# Substitutions in a minibinder against an Arcicella aurantiaca LytTr protein

The target is the LytTr DNA-binding domain-containing protein of Arcicella aurantiaca.

Target sequence: MKRFISKYNPMKKATPHFCEITNDKLFLIRSRKRISLKEIVMLRGEINYTSIHLLSGKVLIVPRTIKIFENLLSSYAFIRTHRAYLVNEYHLQEFDLHKNCVKLTNNMTALISRRRKEAFEHFLD

Starting binder: MLSEEEASKIADEAIKLLRKGKNEEKVAEILKGISKDDKEDIEWLFVNKSGSLKLFFKFKKILRAQQ

All structures and binding effects here come from computer prediction, not laboratory measurement.

## Trial 1: W44Y

Q: Before W44Y goes on an order sheet, does it hurt binding?

A: Yes, predicted binding falls far below that of the reference, the best design so far, which is still the starting binder. W44, on the binder's helix 3, hydrogen-bonds to target D24 and rests against D24, L37, K38, Y76 and Y90. Tyrosine keeps only K38 and Y90, suggesting that its smaller ring cannot span this patch.

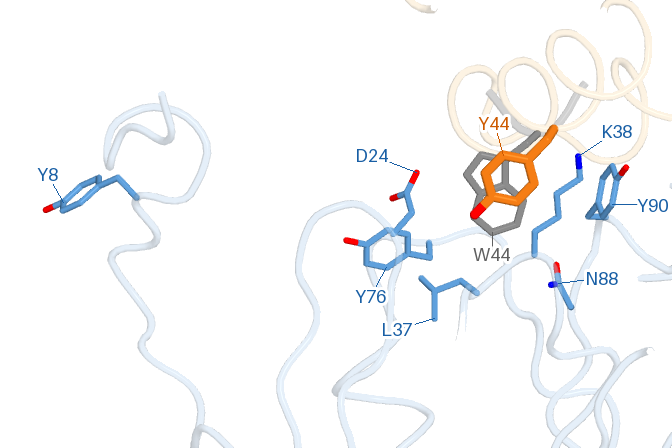
W44Y near target D24, L37, K38, Y76 and Y90, with the old side chain gray, the new one orange and target residues blue. Each close-up shows one of several predicted models, with close polar atoms joined by dashes; the text follows the consensus of the predictions, so the two can differ.

## Trial 2: N48M, F56M and F57L

Q: How do N48M, F56M and F57L change affinity?

A: They probably lower it, the model says. Methionine 48 cannot make asparagine's hydrogen bond to the backbone of target A77. On helix 4, M56 gives up target Y90, and L57 only grazes the target where phenylalanine lay against L92, F95 and L124. Any of these losses could contribute.

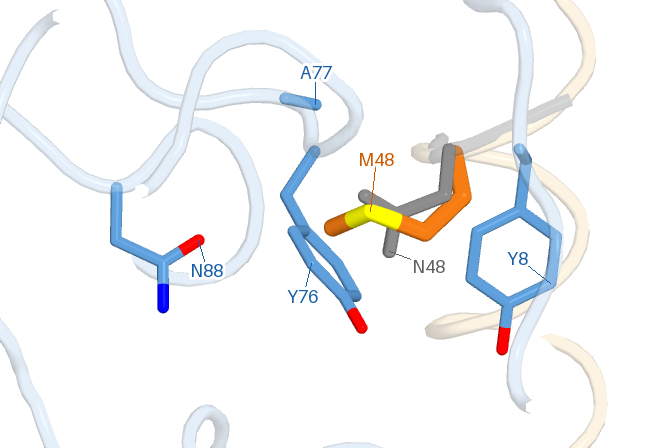
N48M beside target Y8, Y76 and A77.

## Trial 3: W44Y and L53M

Q: With W44Y and L53M, does the binder become less sticky?

A: Yes, far less sticky in the prediction, and no reliable complex emerges. The original L53, on helix 4, nestles among target E89, L92, F95 and F120. Since W44Y is damaging alone, this says little about methionine at 53.

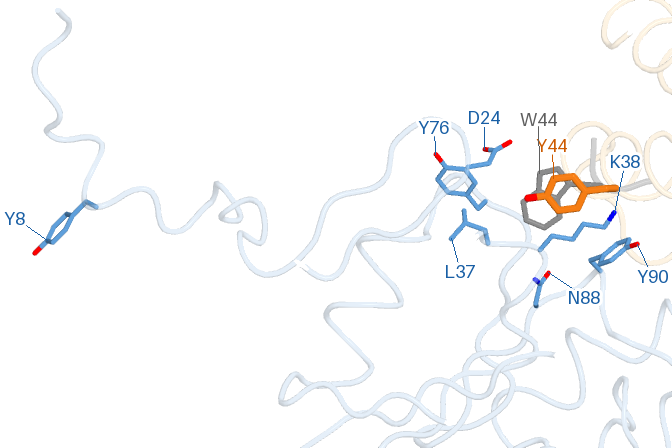
W44Y with target D24, L37, K38, Y76 and Y90.

## Trial 4: F57H and R64Y

Q: Are F57H and R64Y expected to increase affinity?

A: No, a large decrease is expected. Histidine retains target F95 but loses L92 and L124, and binder L53 also leaves L92. A smaller, polar ring plausibly suits this oily surface poorly, though R64Y, which removes a faint touch on target Q93, may share responsibility.

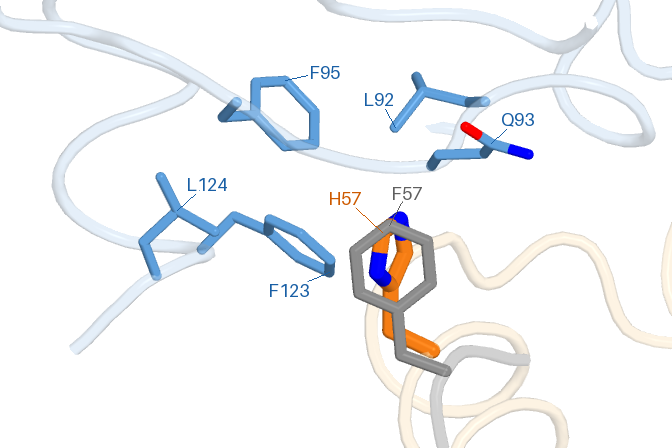
F57H near target L92, F95 and L124.

## Trial 5: L45E and R64G

Q: Could L45E and R64G give the binder a tighter hold?

A: No, the predicted hold is looser. On helix 3, a leucine lying against target Y8 becomes a negative charge near target D24, and binder W44 stops packing against D24. Repulsion may be involved, but glycine at 64 could also loosen helix 4.

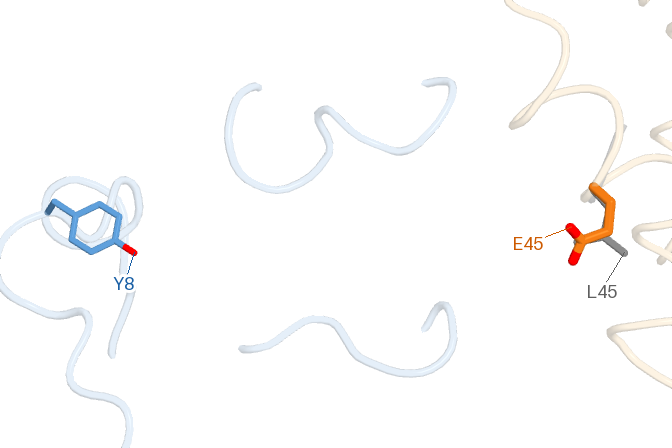
L45E beside target Y8.

## Trial 6: F56G

Q: What happens to binding when the binder carries F56G?

A: Predicted binding deteriorates sharply, with no trustworthy placement of the binder. Glycine removes the ring that leans on target Y90. It also favors a flexible backbone, so the damage may come from unsettling helix 4 more than from that lost contact.

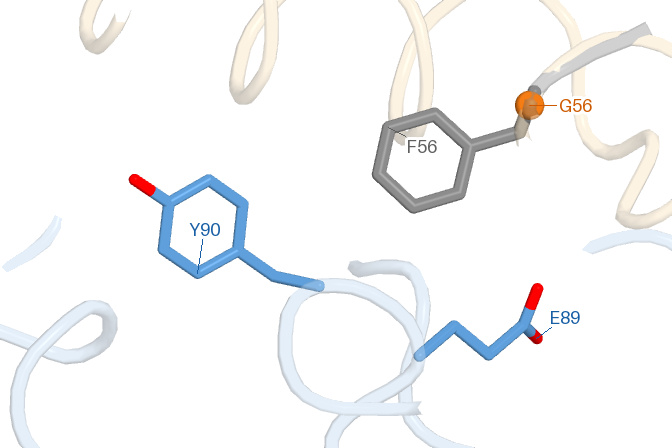
F56G laid onto the reference pose, near target E89 and Y90.

## Trial 7: D41E, L45K and S50Q

Q: Would D41E, L45K and S50Q hurt binding?

A: No, they are predicted to be essentially neutral, and the reference stands. On helix 3, E41 preserves the salt bridge to target K38 but approaches the like-charged D24. K45 trades target Y8 for a brush with D24, perhaps offsetting that repulsion. Position 50 makes no lasting contact either way.

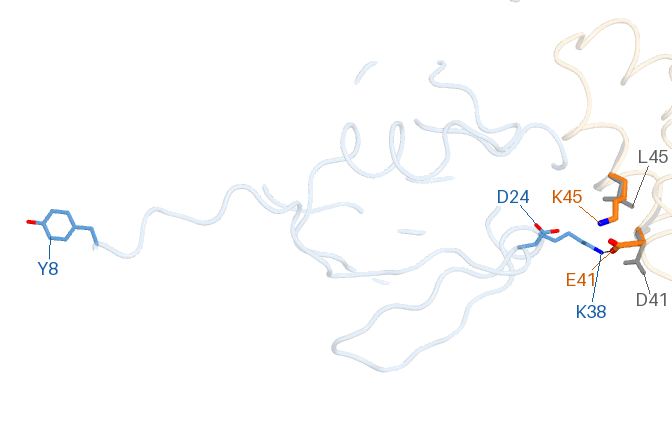
D41E and L45K with target Y8, D24 and K38.

## Trial 8: N48Q

Q: How does N48Q change affinity?

A: It raises predicted affinity, and this variant becomes the reference. Glutamine keeps the packing with target Y8 and the hydrogen bond to the A77 backbone, while both it and binder W44 lose target Y76. The contacts do not explain the gain. Perhaps the longer amide reaches A77 more comfortably, or glutamine's greater preference for helices helps.

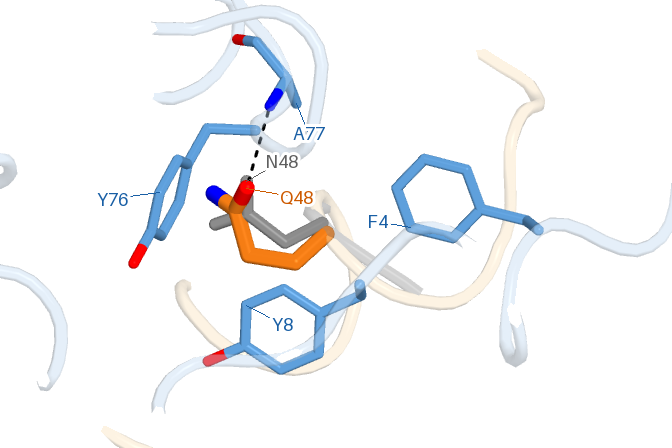
N48Q among target F4, Y8, Y76 and A77.

## Trial 9: D41Y, S50G and L53Y

Q: Do D41Y, S50G and L53Y make the binder less sticky?

A: Yes, it is modelled as less sticky. Y53 hydrogen-bonds to target E89 and adds packing with F95 and L124. However, Y41 abandons the salt bridge to target K38, which binder E40 picks up, and G50 may weaken helix 3. Extra contacts need not make a better design.

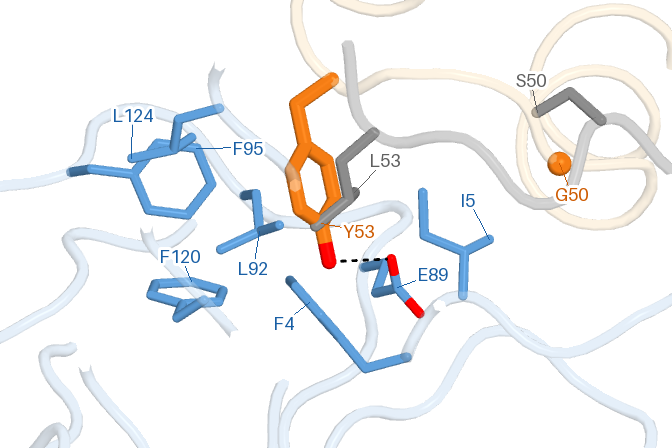
L53Y and S50G with target E89, L92, F95, F120 and L124.

## Trial 10: E40K and E43F

Q: Should E40K and E43F increase affinity?

A: No, a large decrease is expected, and the binder docks differently. In the reference, these helix 3 glutamates sit by target Y90, with E40 also skimming K38. Now K40 forms salt bridges with target E121 and D125, and F43 meets F120 and F123. A positive charge near target K38 may disfavor the original arrangement.

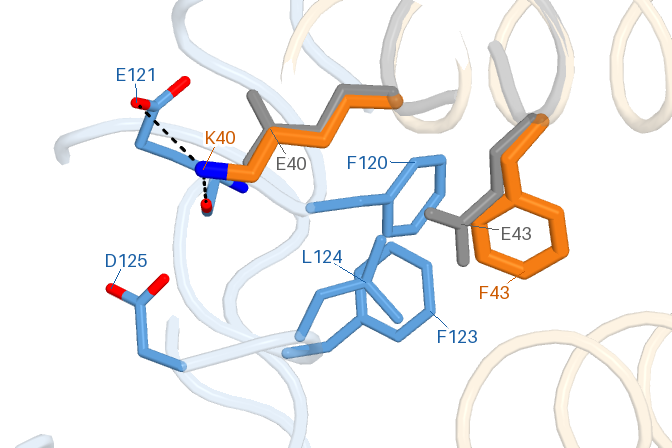
E40K and E43F, with the old binder laid onto the new pose, near target F120, E121, F123 and D125.

## Trial 11: W44T and K49L

Q: Could W44T and K49L tighten the binder's hold?

A: No, the modelled hold is far looser, with no dependable pose. Binder K49 was only brushing target Y8, whereas W44 reached from target D24 to Y90. Threonine is too short to cover that surface, making it the likelier cause.

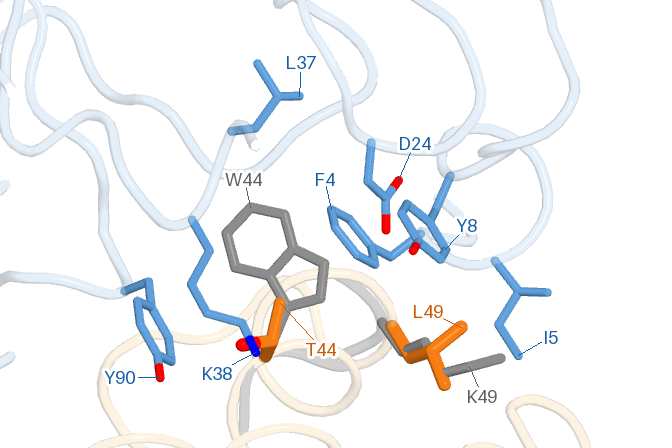
W44T and K49L laid onto the reference pose, near target Y8, D24, L37, K38 and Y90.

## Trial 12: D41Y, W44R and K54W

Q: What happens to binding with D41Y, W44R and K54W?

A: It deteriorates greatly in the prediction, which finds no convincing complex. The substitutions remove the acid paired with target K38, replace the neighboring tryptophan with a positive charge, and add bulk where binder K54 skimmed target F123. Their effects cannot be separated, but losing W44 again accompanies a steep drop.

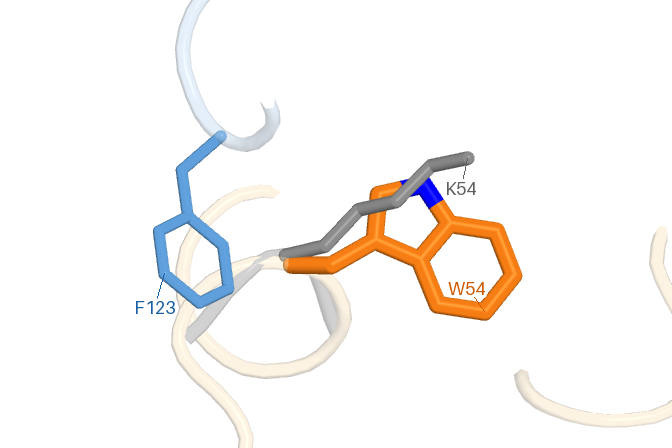
K54W laid onto the reference pose, beside target F123.

## Trial 13: E40S and F56R

Q: Before E40S and F56R go on an order sheet, do they hurt binding?

A: No, they are predicted to help, and both join N48Q in the new reference. Where glutamate barely reached target K38 and Y90, the compact S40 hydrogen-bonds to both. R56 lies along target E89 and Y90 and hydrogen-bonds to their backbone, which phenylalanine cannot do. Binder W44 also regains target Y76. Either substitution could supply the benefit.

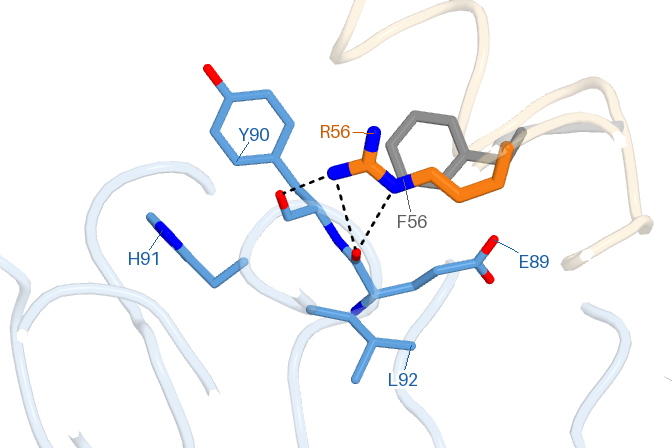
F56R beside target E89, Y90, H91 and L92.

## Trial 14: Q48L, K49R and K54E

Q: How do Q48L, K49R and K54E change affinity?

A: They lower computed affinity greatly. L48 touches target Y76 but cannot hydrogen-bond to A77, and binder positions 45, 48 and 49 all lose target Y8. E54 meets target F123 but forfeits lysine's salt bridge to D125. The lost polar links are plausible causes, though neither is tested alone.

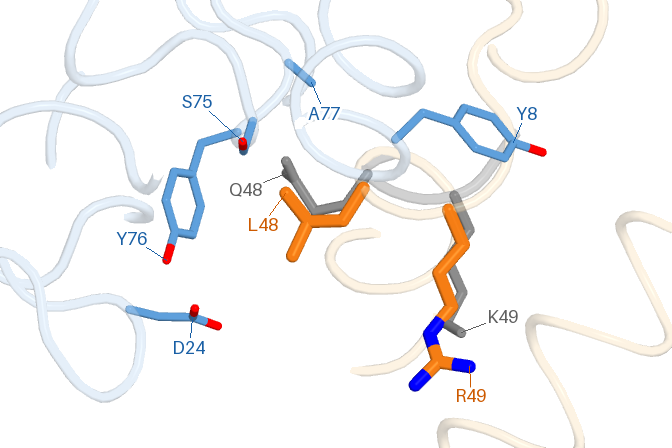
Q48L and K49R near target Y8, Y76 and A77.

## Trial 15: N23Q

Q: With N23Q, does the binder become less sticky?

A: No, it is predicted to be about equally sticky, so the reference stays. Position 23 lies in a binder loop, and neither amide makes steady contact with the target.

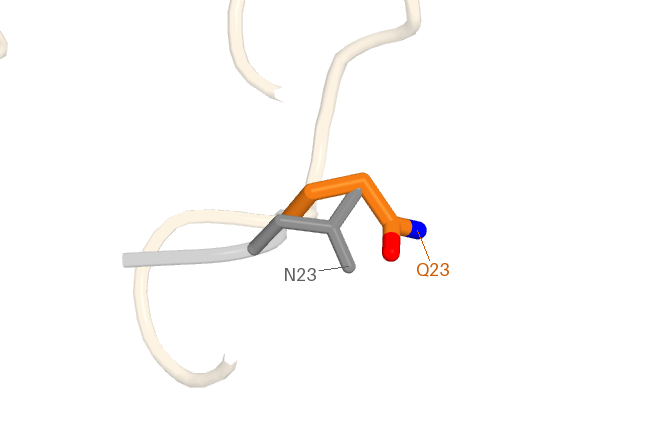
N23Q, with no target residue close enough to draw.

## Trial 16: A7K, K54R and R56I

Q: Are A7K, K54R and R56I expected to increase affinity?

A: Yes, an increase is expected, and all three enter the reference. K7, on helix 1, is off the interface. R54 loses the salt bridge to target D125, and I56 gives up arginine's backbone hydrogen bonds, merely grazing target E89.

The new contacts appear elsewhere: binder Q48 settles against target A77, and binder K60 switches from target Q93 to hydrogen bonds with the Y90 and L92 backbone. The binder may simply seat better, but no single substitution can be credited.

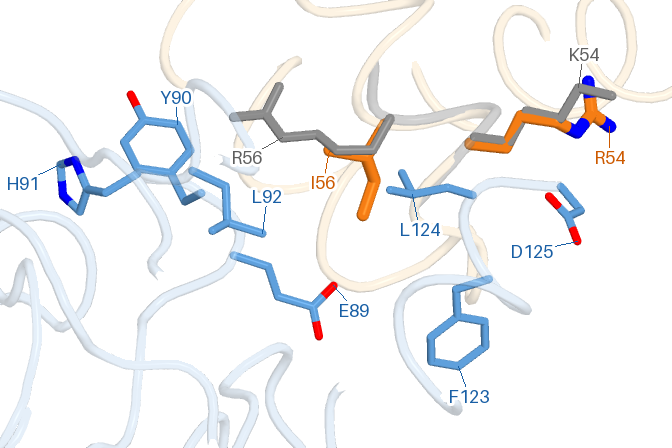
R56I and K54R with target E89, Y90, F123, L124 and D125.

## Trial 17: K60V

Q: Could K60V give the binder a tighter hold?

A: No, the predicted hold is far looser. Lysine reaches from helix 4 to the backbone of target Y90 and L92, where carbonyl oxygens can accept its hydrogen bonds. Short, nonpolar valine makes no steady contact. That loss probably matters, as may valine's poorer fit in a helix.

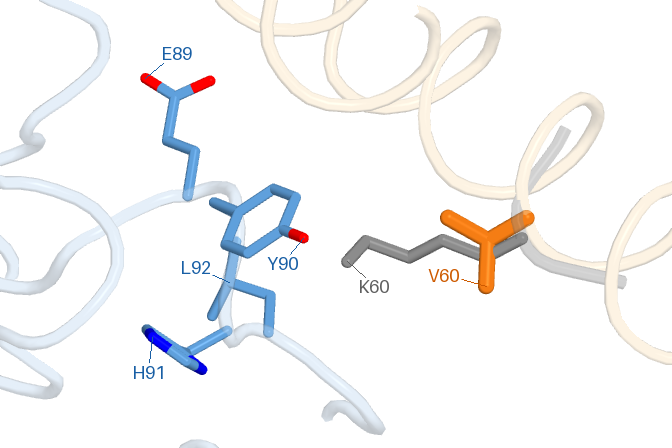
K60V near target E89, Y90, H91 and L92.

## Trial 18: D41S, L53V and F57Y

Q: What happens to binding with D41S, L53V and F57Y?

A: It probably deteriorates, according to the model. S41 loses the salt bridge to target K38. V53 keeps target F95 but no longer reaches E89, F120 or F123. Y57 gains a hydrogen bond to the target F95 backbone while leaving L92 and Q93, apparently too little to compensate.

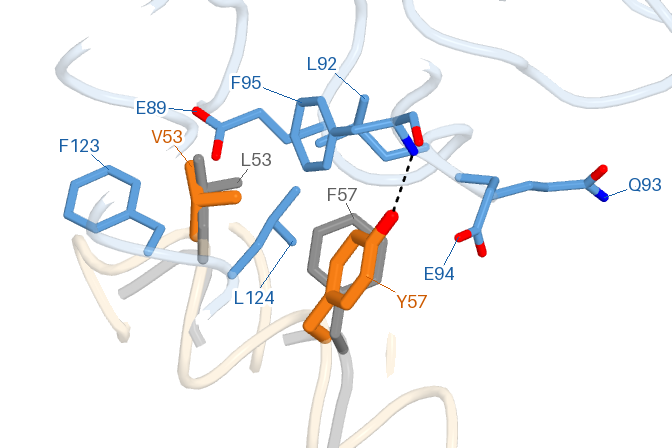
L53V and F57Y among target E89, L92, F95, F123 and L124.

## Trial 19: E43P, V47I and Q48A

Q: Would E43P, V47I and Q48A hurt binding?

A: Yes, predicted binding suffers badly, and no credible pose remains. Proline may distort helix 3 where E43 met target Y90, isoleucine adds bulk where V47 fitted against target E89 and Y90, and alanine cannot replace glutamine's hydrogen bond to target A77. Their shares are unknown.

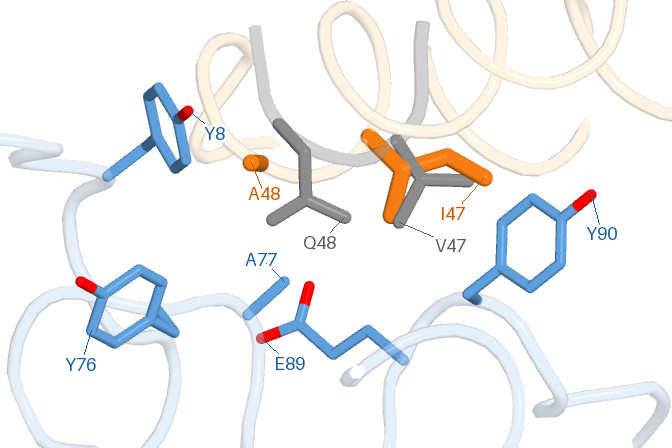
V47I and Q48A near target Y76, A77, E89 and Y90.

## The final design

The best design is the one from trial 16, carrying A7K, E40S, N48Q, K54R and F56I relative to the start. It is predicted to bind far better than the starting binder, with a confidently modelled interface.

Final binder: MLSEEEKSKIADEAIKLLRKGKNEEKVAEILKGISKDDKSDIEWLFVQKSGSLRLIFKFKKILRAQQ

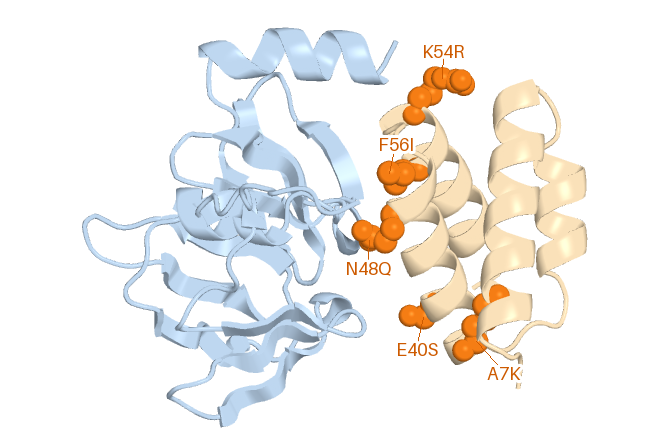
The final complex, with the target pale blue, the binder pale orange and side chains that differ from the start as orange spheres.

## What this target wants

On binder helix 3, the predictions favor tryptophan at 44, spanning target D24, L37, K38, Y76 and Y90, and glutamine at 48, bonded to the target A77 backbone. Around them, the preferred design has a small hydrogen-bonding serine at 40, an acid at 41 for target K38, and E43 and V47 against target Y90.

On helix 4, they favor hydrophobic L53 and F57 against the target surface formed by L92, F95, F120, F123 and L124, although these positions were only changed alongside others. Lysine at 60, reaching the target backbone at Y90 and L92, has more direct support. Position 56 appears to accept quite different side chains, but not glycine.

The predictions argue against replacing W44 or K60 and, less directly, against shrinking 53 or 57, removing the amide at 48, or putting glycine or proline in the interface helices. They also suggest caution with positive charge near target K38 and uncompensated negative charge near target D24.